# A nanobody against a BrnT family toxin

The nanobody covered a surface of a BrnT family toxin from Hyphomicrobiales made up of the amino-terminal segment, a short helical stretch and several strands rich in hydrophobic side chains. All structures, contacts and binding effects described here were computed, and none was measured.

Target sequence: MTVVSGFLWDQGNWPECGKHSLSQTEIESLFEIGPSIYPDPSEHEERLRAIGKTDSGRYAFVVFVLREVDGALWIRPISARFMHAKEIRHYEQG

Starting nanobody: QVQLVESGGGLVQAGGSLRLSCAASGSGSIPLLMGWYRQAPGKQRELVAAISYTGKTEYADSVKGRFTLSRDNAKNTVYLQMNSLKPEDTAVYYCNVYYGNQYWGQGTQVTVSS

Computed backbone of the complex, before any changes:
């Protein structure tokens, strides 16, 4: 299977995506560790949300899209933040 | 908690058809990519076909026109329709799903006799 080729960072999403104190590397680590992925209920129907731990061991919530560039798929993060304790408890219960 | 359930392999004569399926399950999580790799004895595992969440497909050149991959997002299941099978298609076929990391199925044997 073709792995997603990587992450897209451009002036449209960075540094805005990192405004809640997540670096590009930490956002990327959430995906590499293995997130849970769901449709994002925003008005943008193609958006997805990823939930999981980053390499610092903290839970994060990342909204993203998939972009095709030259026949390859890329993850383009839109927003990212660490999860509040109540959110983490809810997520862990199922 | 991703679990993969594969089915559909077996023995078939050249020119025949098989249909593989693989269902991914978990806490409602959605694979970004689903697909199939294959590995013949003494060879490295190679991509056969992959399909994205949006329905975009990629096929190995050796299977284009003969194999068709489709995806049911409601069931998180991928199907590989394999037509006009050749002895060269003989391999263990592995389901692969991608969430940011990869998960692999146990593999299913496909054997194409001449």
């Amino acid at each position: 299977m073709t792995v997603v080729s990587g992450f897209l960072w451009d002036q449209g999403n960075w540094p805005e995506c990192g405004k809640h104190s997540l670096s590009q590397t930490e956002i990327e680590s959430l995906f590499e560790i293995g997130p849970s992925i769901y449709p994002d209920p925003s008005e943008h129907e193609e958006r997805l949300r990823a939930i999981g731990k980053t390499d610092s061991g903290r839970y994060a919530f990342v909204v993203f899209v998939l972009r095709e560039v030259d026949g390859a798929l890329w993850i383009r993060p839109i927003s990212a933040r660490f999860m509040h304790a109540k959110e983490i408890r809810h997520y862990e219960q199922g | 908690q991703v679990q993969l359930v594969e089915s559909g392999g077996g023995l078939v004569q050249a020119g025949g058809s098989l249909r593989l399926s693989c269902a991914a399950s978990g806490s409602g999580s959605i694979p970004l990519l689903m697909g199939w790799y294959r590995q013949a004895p003494g060879k490295q595992r190679e991509l056969v076909a992959a399909i994205s969440y949006t329905g975009k497909t990629e096929y190995a050149d050796s299977v284009k026109g003969r194999f068709t991959l489709s995806r049911d997002n409601a069931k998180n299941t991928v199907y590989l329709q394999m037509n006009s099978l050749k002895p060269e298609d003989t391999a263990v076929y592995y389901c692969n799903v991608y969430y940011g990391n990869q998960y692999w199925g146990q593999g299913t044997q496909v054997t194409v006799s001449s």

Residues are numbered sequentially along each chain, without an antibody numbering scheme. At the start, the binder's CDR1 loop lay along target residues Ser36 to Pro39, CDR2 reached Leu48 and Glu68, and CDR3 met Phe31 and Gly34. All three loops and the framework touched the segment from Met1 to Val4. Each candidate was made from, and compared with, the incumbent, the best design up to that point.

## The amino-terminal segment and the CDR3 contacts

The first candidate changed glutamate 58 to tyrosine and glutamine 102 to glutamate, and the predicted effect on affinity was beneficial. In CDR2, Glu58 had hydrogen-bonded to target Thr2, whereas Tyr58 rested against Val3. In CDR3, Gln102 had grazed Val3, and Glu102 found no stable partner. An aromatic ring plausibly suited the nonpolar valine, but neither substitution was tested alone. Both were carried forward.

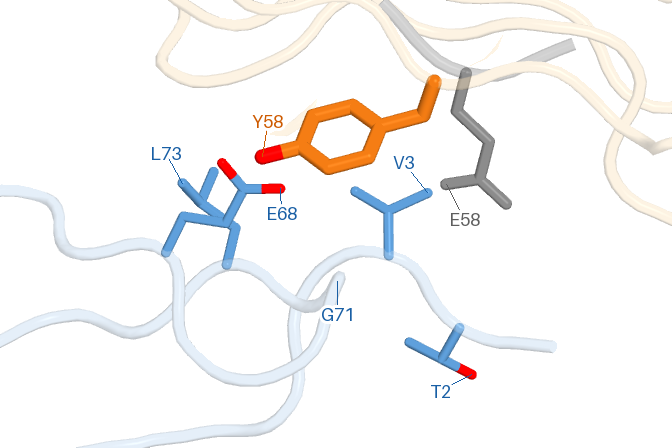
Glutamate 58 to tyrosine near target Thr2 and Val3, with the old side chain in gray, the new one in orange and target residues in blue. Only one of the repeated predictions is pictured each time, with dashes for its possible hydrogen bonds; the description keeps to bonds found in a majority of the models.

Judged against the incumbent, tyrosine 99 to arginine with asparagine 101 to valine greatly diminished predicted binding. In CDR3, Tyr99 had lightly touched target Phe31, Pro35 and Ile37, and the backbone of Asn101 had hydrogen-bonded to that of Phe31. The candidate could not be placed reliably on the target, so its contacts were unknown.

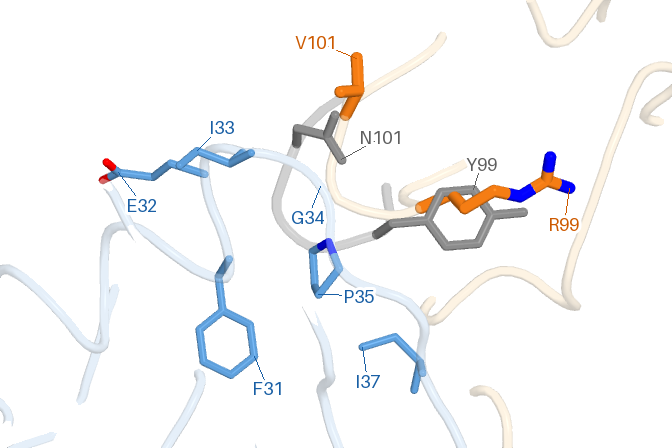
Tyrosine 99 to arginine and asparagine 101 to valine, with target Phe31 to Pro35 and Ile37.

The variant combining serine 29 to alanine with asparagine 101 to histidine showed much poorer modelled binding. Ser29, in CDR1, had lain against target Ser36 and hydrogen-bonded to the backbone of Ile37. Alanine lacks the hydroxyl for such a bond, and histidine put a larger group at the position facing Phe31. No dependable complex emerged, and either change could have been responsible.

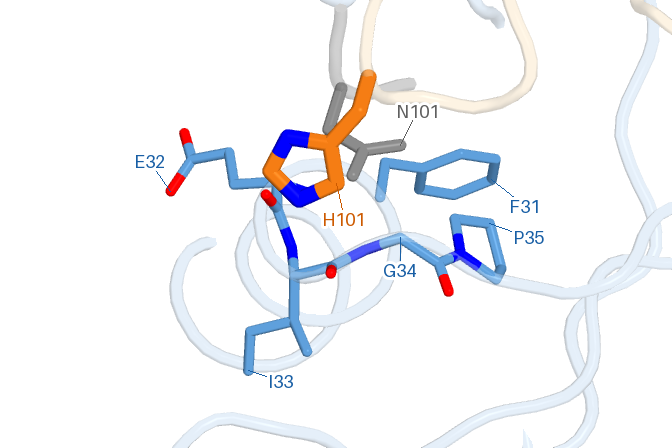
Asparagine 101 to histidine beside target Phe31 to Pro35.

With tyrosine 99 to arginine alone, predicted affinity was far lower than the incumbent's, and the binding geometry was again unresolved. This substitution was thus sufficient to account for the earlier failure with Val101. Although Tyr99 touched the target only lightly, its neighbors there were nonpolar and probably ill suited to a positive charge. The ring may also have supported the shape of CDR3.

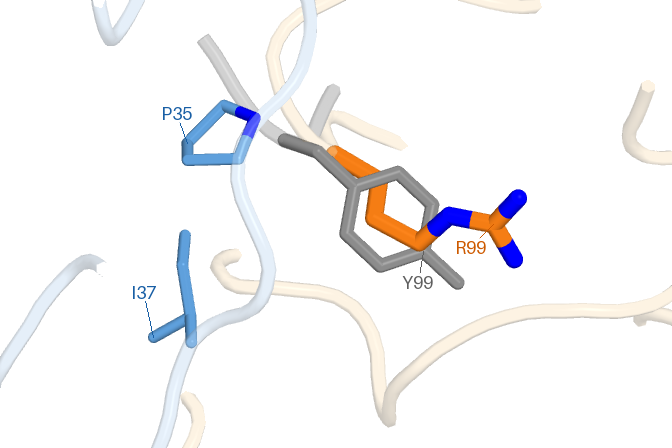
Tyrosine 99 to arginine near target Pro35 and Ile37.

Changing leucine 33 to valine in CDR1 had a strongly beneficial effect on computed affinity. Both side chains contacted target Val3, but with valine present, binder Tyr98 also reached Thr2 and binder Glu102 reached Met1. The shorter side chain may have let the target's amino-terminal segment settle closer to the nanobody. This candidate became the incumbent.

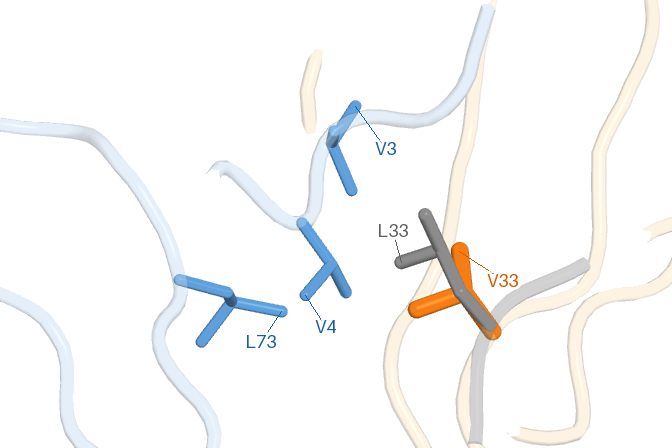
Leucine 33 to valine with target Val3, Val4 and Leu73.

## The helical stretch and the neighboring strand

Against this incumbent, asparagine 101 to valine conferred essentially no change in predicted binding. Valine kept the contact with target Gly34 but lost the backbone hydrogen bond to Phe31. Neither that bond nor the asparagine amide appeared essential here. With nothing gained, Asn101 was retained.

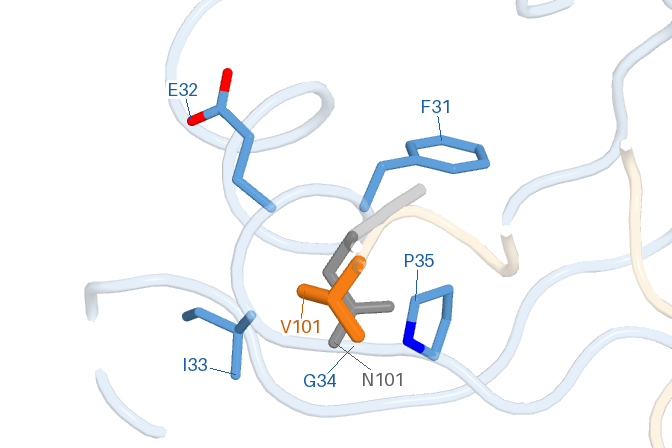
Asparagine 101 to valine beside target Phe31 and Gly34.

The variant pairing serine 29 to methionine with asparagine 101 to valine showed much poorer predicted binding. Met29 touched target Ser36 and Tyr38 but lacked serine's hydrogen bond to Ile37, and binder Ile30 lost its packing against Ile37. Val101 contacted Glu32 and Gly34, again without the bond to Phe31. Since valine alone had been tolerated, methionine was the likelier cause.

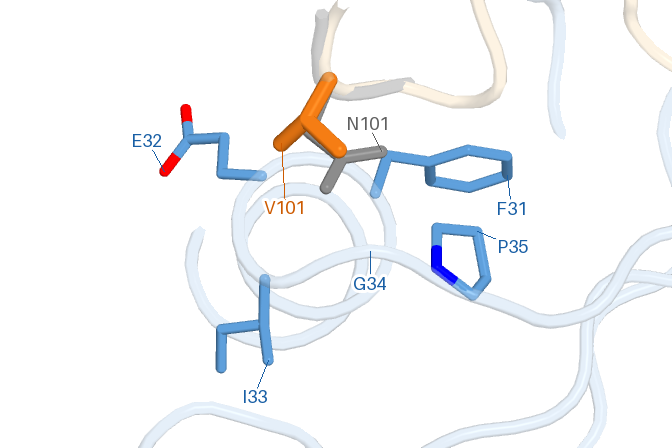
Asparagine 101 to valine with target Phe31, Glu32 and Gly34.

For serine 29 to methionine alone, modelled affinity was also far lower than the incumbent's. Methionine stayed against target Ser36, but the hydrogen bond to Ile37 disappeared. Binder Ile30 again lost its packing against Ile37, and binder Tyr98 lost Thr2. The small hydroxyl side chain appeared to hold CDR1 close to the strand, which a long nonpolar one could not do.

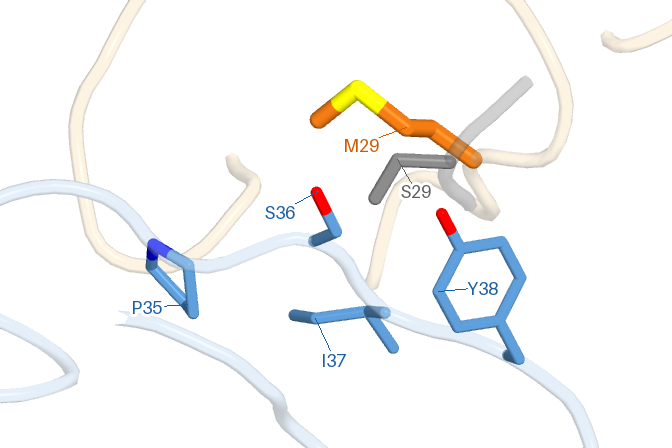
Serine 29 to methionine along target Pro35 to Tyr38.

## Contacts around Val4, Ile37 and Glu68

The predicted effect of tyrosine 98 to histidine on affinity was detrimental. This CDR3 tyrosine had spanned target Thr2 and Val4, while histidine kept only Val4. Binder Val33 shifted from Val3 to Val4, and framework Tyr37 exchanged a hydrogen bond to the Met1 backbone for contact with Thr2. Target Ile37 gained contact with binder Ser29 but lost binder Leu32. The smaller, more polar ring seemed to support the amino-terminal segment less well.

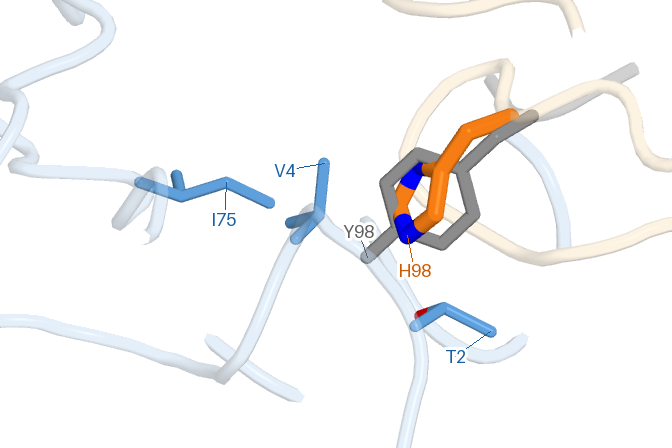
Tyrosine 98 to histidine with target Thr2, Val4 and Ile75.

Relative to the incumbent, serine 29 to methionine with lysine 56 to arginine sharply diminished computed binding. In CDR2, Arg56 preserved lysine's salt bridge to target Glu68, though not its close packing. Met29 touched Ser36 and Tyr38 without bonding to Ile37, while binder Ile30 and Tyr98 lost their packing against Ile37 and Thr2, respectively. These losses matched those of methionine alone.

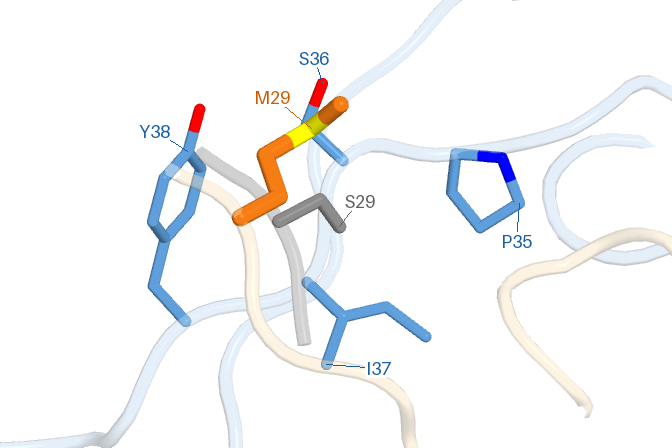
Serine 29 to methionine near target Ser36, Ile37 and Tyr38.

The variant carrying tyrosine 58 to glutamate and asparagine 101 to arginine showed much poorer predicted binding. The restored glutamate only brushed target Val3, and Arg101 kept Gly34 without the backbone bond to Phe31. Binder Tyr98 and Glu102 also lost their packing against Thr2 and Met1. The result was consistent with a preference for tyrosine beside Val3, although arginine could have contributed.

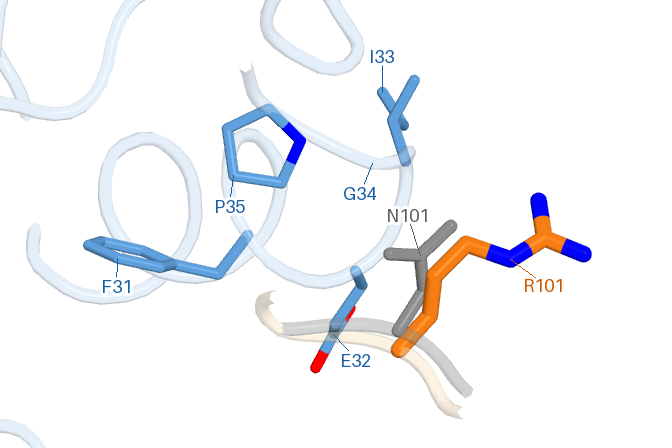
Asparagine 101 to arginine beside target Phe31 to Pro35.

With lysine 56 to arginine alone, expected affinity was similar to the incumbent's. Arginine both lay against target Glu68 and formed the salt bridge, as lysine had, although binder Glu102 lost its packing against Met1. Either positive side chain apparently suited this acidic partner, and Lys56 was kept.

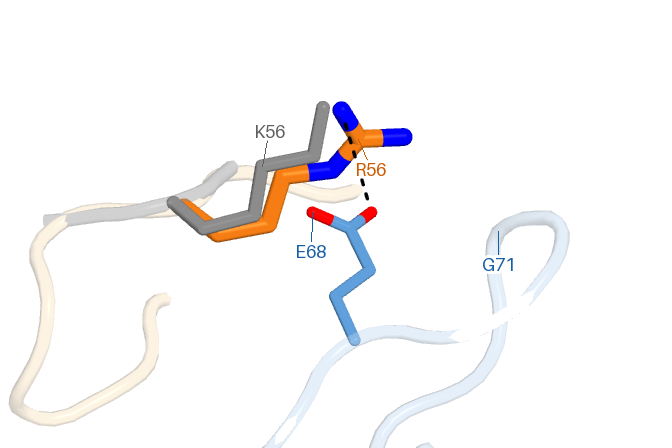
Lysine 56 to arginine with target Glu68 and Gly71.

## The hydrophobic strands and their margins

Tyrosine 53 to tryptophan together with tyrosine 58 to histidine had a severely detrimental effect on predicted affinity. These CDR2 tyrosines had rested on target Leu48 and Val3, respectively. The candidate yielded no reliable arrangement with the target. Extra bulk at Leu48 or a more polar ring at Val3 might have been responsible, but the two were not separated.

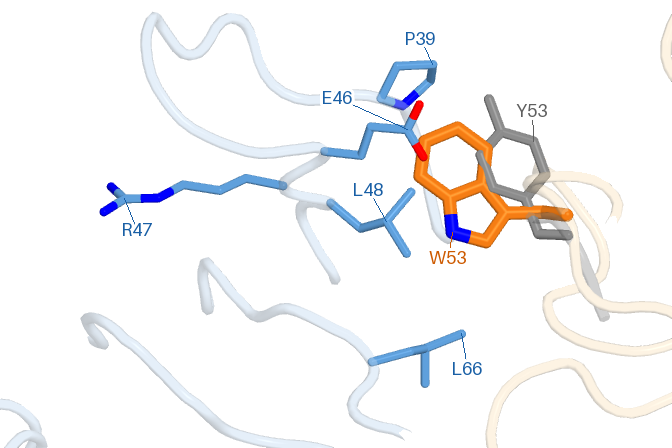
Tyrosine 53 to tryptophan near target Pro39, Leu48 and Leu66.

Compared with the incumbent, serine 52 to tryptophan in CDR2 greatly diminished modelled binding. Serine had only skimmed target Leu73, whereas tryptophan pressed against it, and binder Ser29 gained packing against Ile37. However, binder Tyr58 lost Val3, Tyr98 lost Thr2 and Asn101 lost Gly34. The large ring probably won its local contact by displacing other parts of the interface.

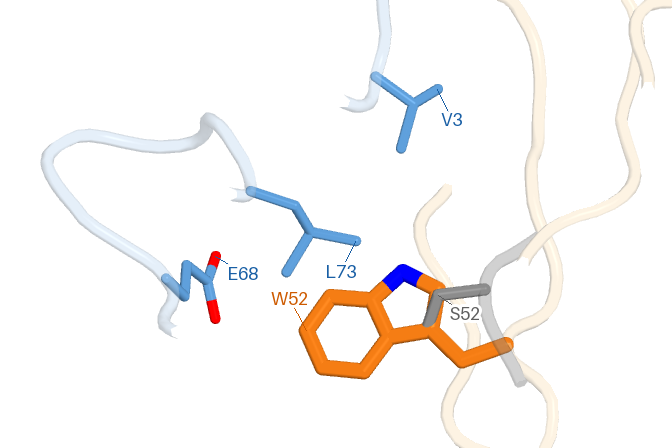
Serine 52 to tryptophan with target Val3, Glu68 and Leu73.

The variant with isoleucine 30 to tryptophan and glutamate 102 to serine showed poorer computed binding. In CDR1, Trp30 kept the backbone hydrogen bond to target Ile37, but packed only against Pro39, where isoleucine had also covered Ile37 and Tyr38. Ser102 merely approached Thr2, giving up glutamate's contact with Met1 and its hydrogen bonds to the Met1 and Thr2 backbone. New contacts of binder Ser29 with Ile37 and binder Leu47 with Val3 apparently did not compensate. Either substitution could have caused the decline.

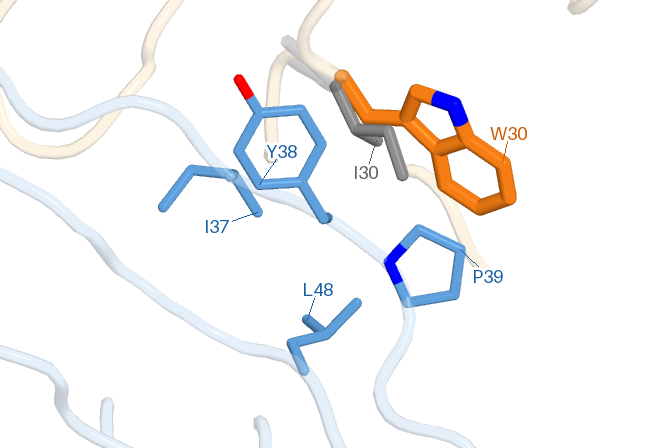
Isoleucine 30 to tryptophan with target Ile37, Tyr38, Pro39 and Leu48.

For glycine 28 to asparagine in CDR1, predicted affinity was higher than the incumbent's. Glycine had been in marginal contact with target Tyr38, and asparagine was similarly marginal at Ile37 and Tyr38, so the contacts did not explain the gain. Replacing a flexible glycine may have steadied the loop. The substitution was carried forward.

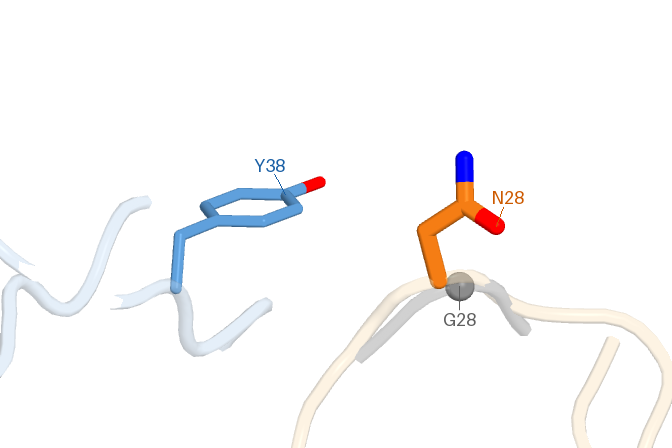
Glycine 28 to asparagine beside target Tyr38.

Changing tyrosine 98 to tryptophan had a strongly detrimental effect on expected affinity. Tryptophan retained the contact with target Val4 and added one with Ile75, so lost contacts did not account for the result. Together with the histidine variant, this suggested a site that matched tyrosine's size and shape better than a smaller or larger ring.

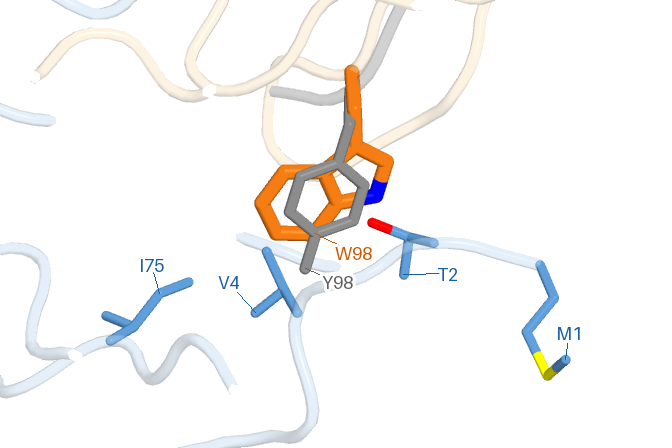
Tyrosine 98 to tryptophan with target Thr2, Val4 and Ile75.

## The resulting design

The best design carried glycine 28 to asparagine, leucine 33 to valine, glutamate 58 to tyrosine and glutamine 102 to glutamate. It was predicted to bind far better than the starting nanobody, and its interface was modelled with confidence.

Final nanobody: QVQLVESGGGLVQAGGSLRLSCAASGSNSIPLVMGWYRQAPGKQRELVAAISYTGKTYYADSVKGRFTLSRDNAKNTVYLQMNSLKPEDTAVYYCNVYYGNEYWGQGTQVTVSS

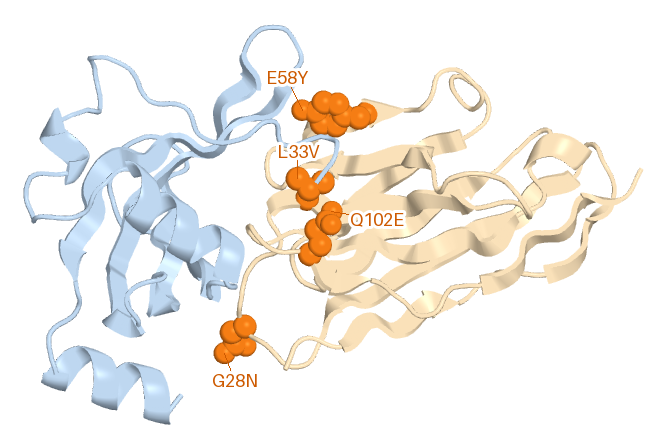
The whole final complex, with the target in pale blue, the binder in pale orange and side chains that differ from the start as orange spheres.

## What the target favors in a binder

Along the target's Ser36 to Pro39 strand, the predictions favored a small hydrogen-bonding serine at binder position 29, next to Ile30, which paired with the Ile37 backbone and covered the strand's side chains. Binder Leu32, never varied, contacted hydrophobic Ile37, Phe64, Leu66 and Ile75. Asparagine was preferred to glycine at position 28 for reasons that remained unclear.

At the target's amino terminus, the predictions favored closely fitted nonpolar and aromatic surfaces: binder Val33 and probably Tyr58 against Val3, and Tyr98 against Val4. Binder Ala50 and Tyr37 completed this region at Val3 and Met1, while the contribution of Glu102 was never isolated. Elsewhere, binder Tyr53 covered Leu48, position 56 accepted lysine or arginine opposite Glu68, and position 101 tolerated valine as well as asparagine.

The predictions disfavored methionine at binder position 29, tryptophan at 52, histidine or tryptophan at 98, and arginine in place of Tyr99. Every candidate that introduced tryptophan fared worse, even when it added a hydrophobic contact, whereas the largest predicted gain came from shortening a side chain beside target Val3.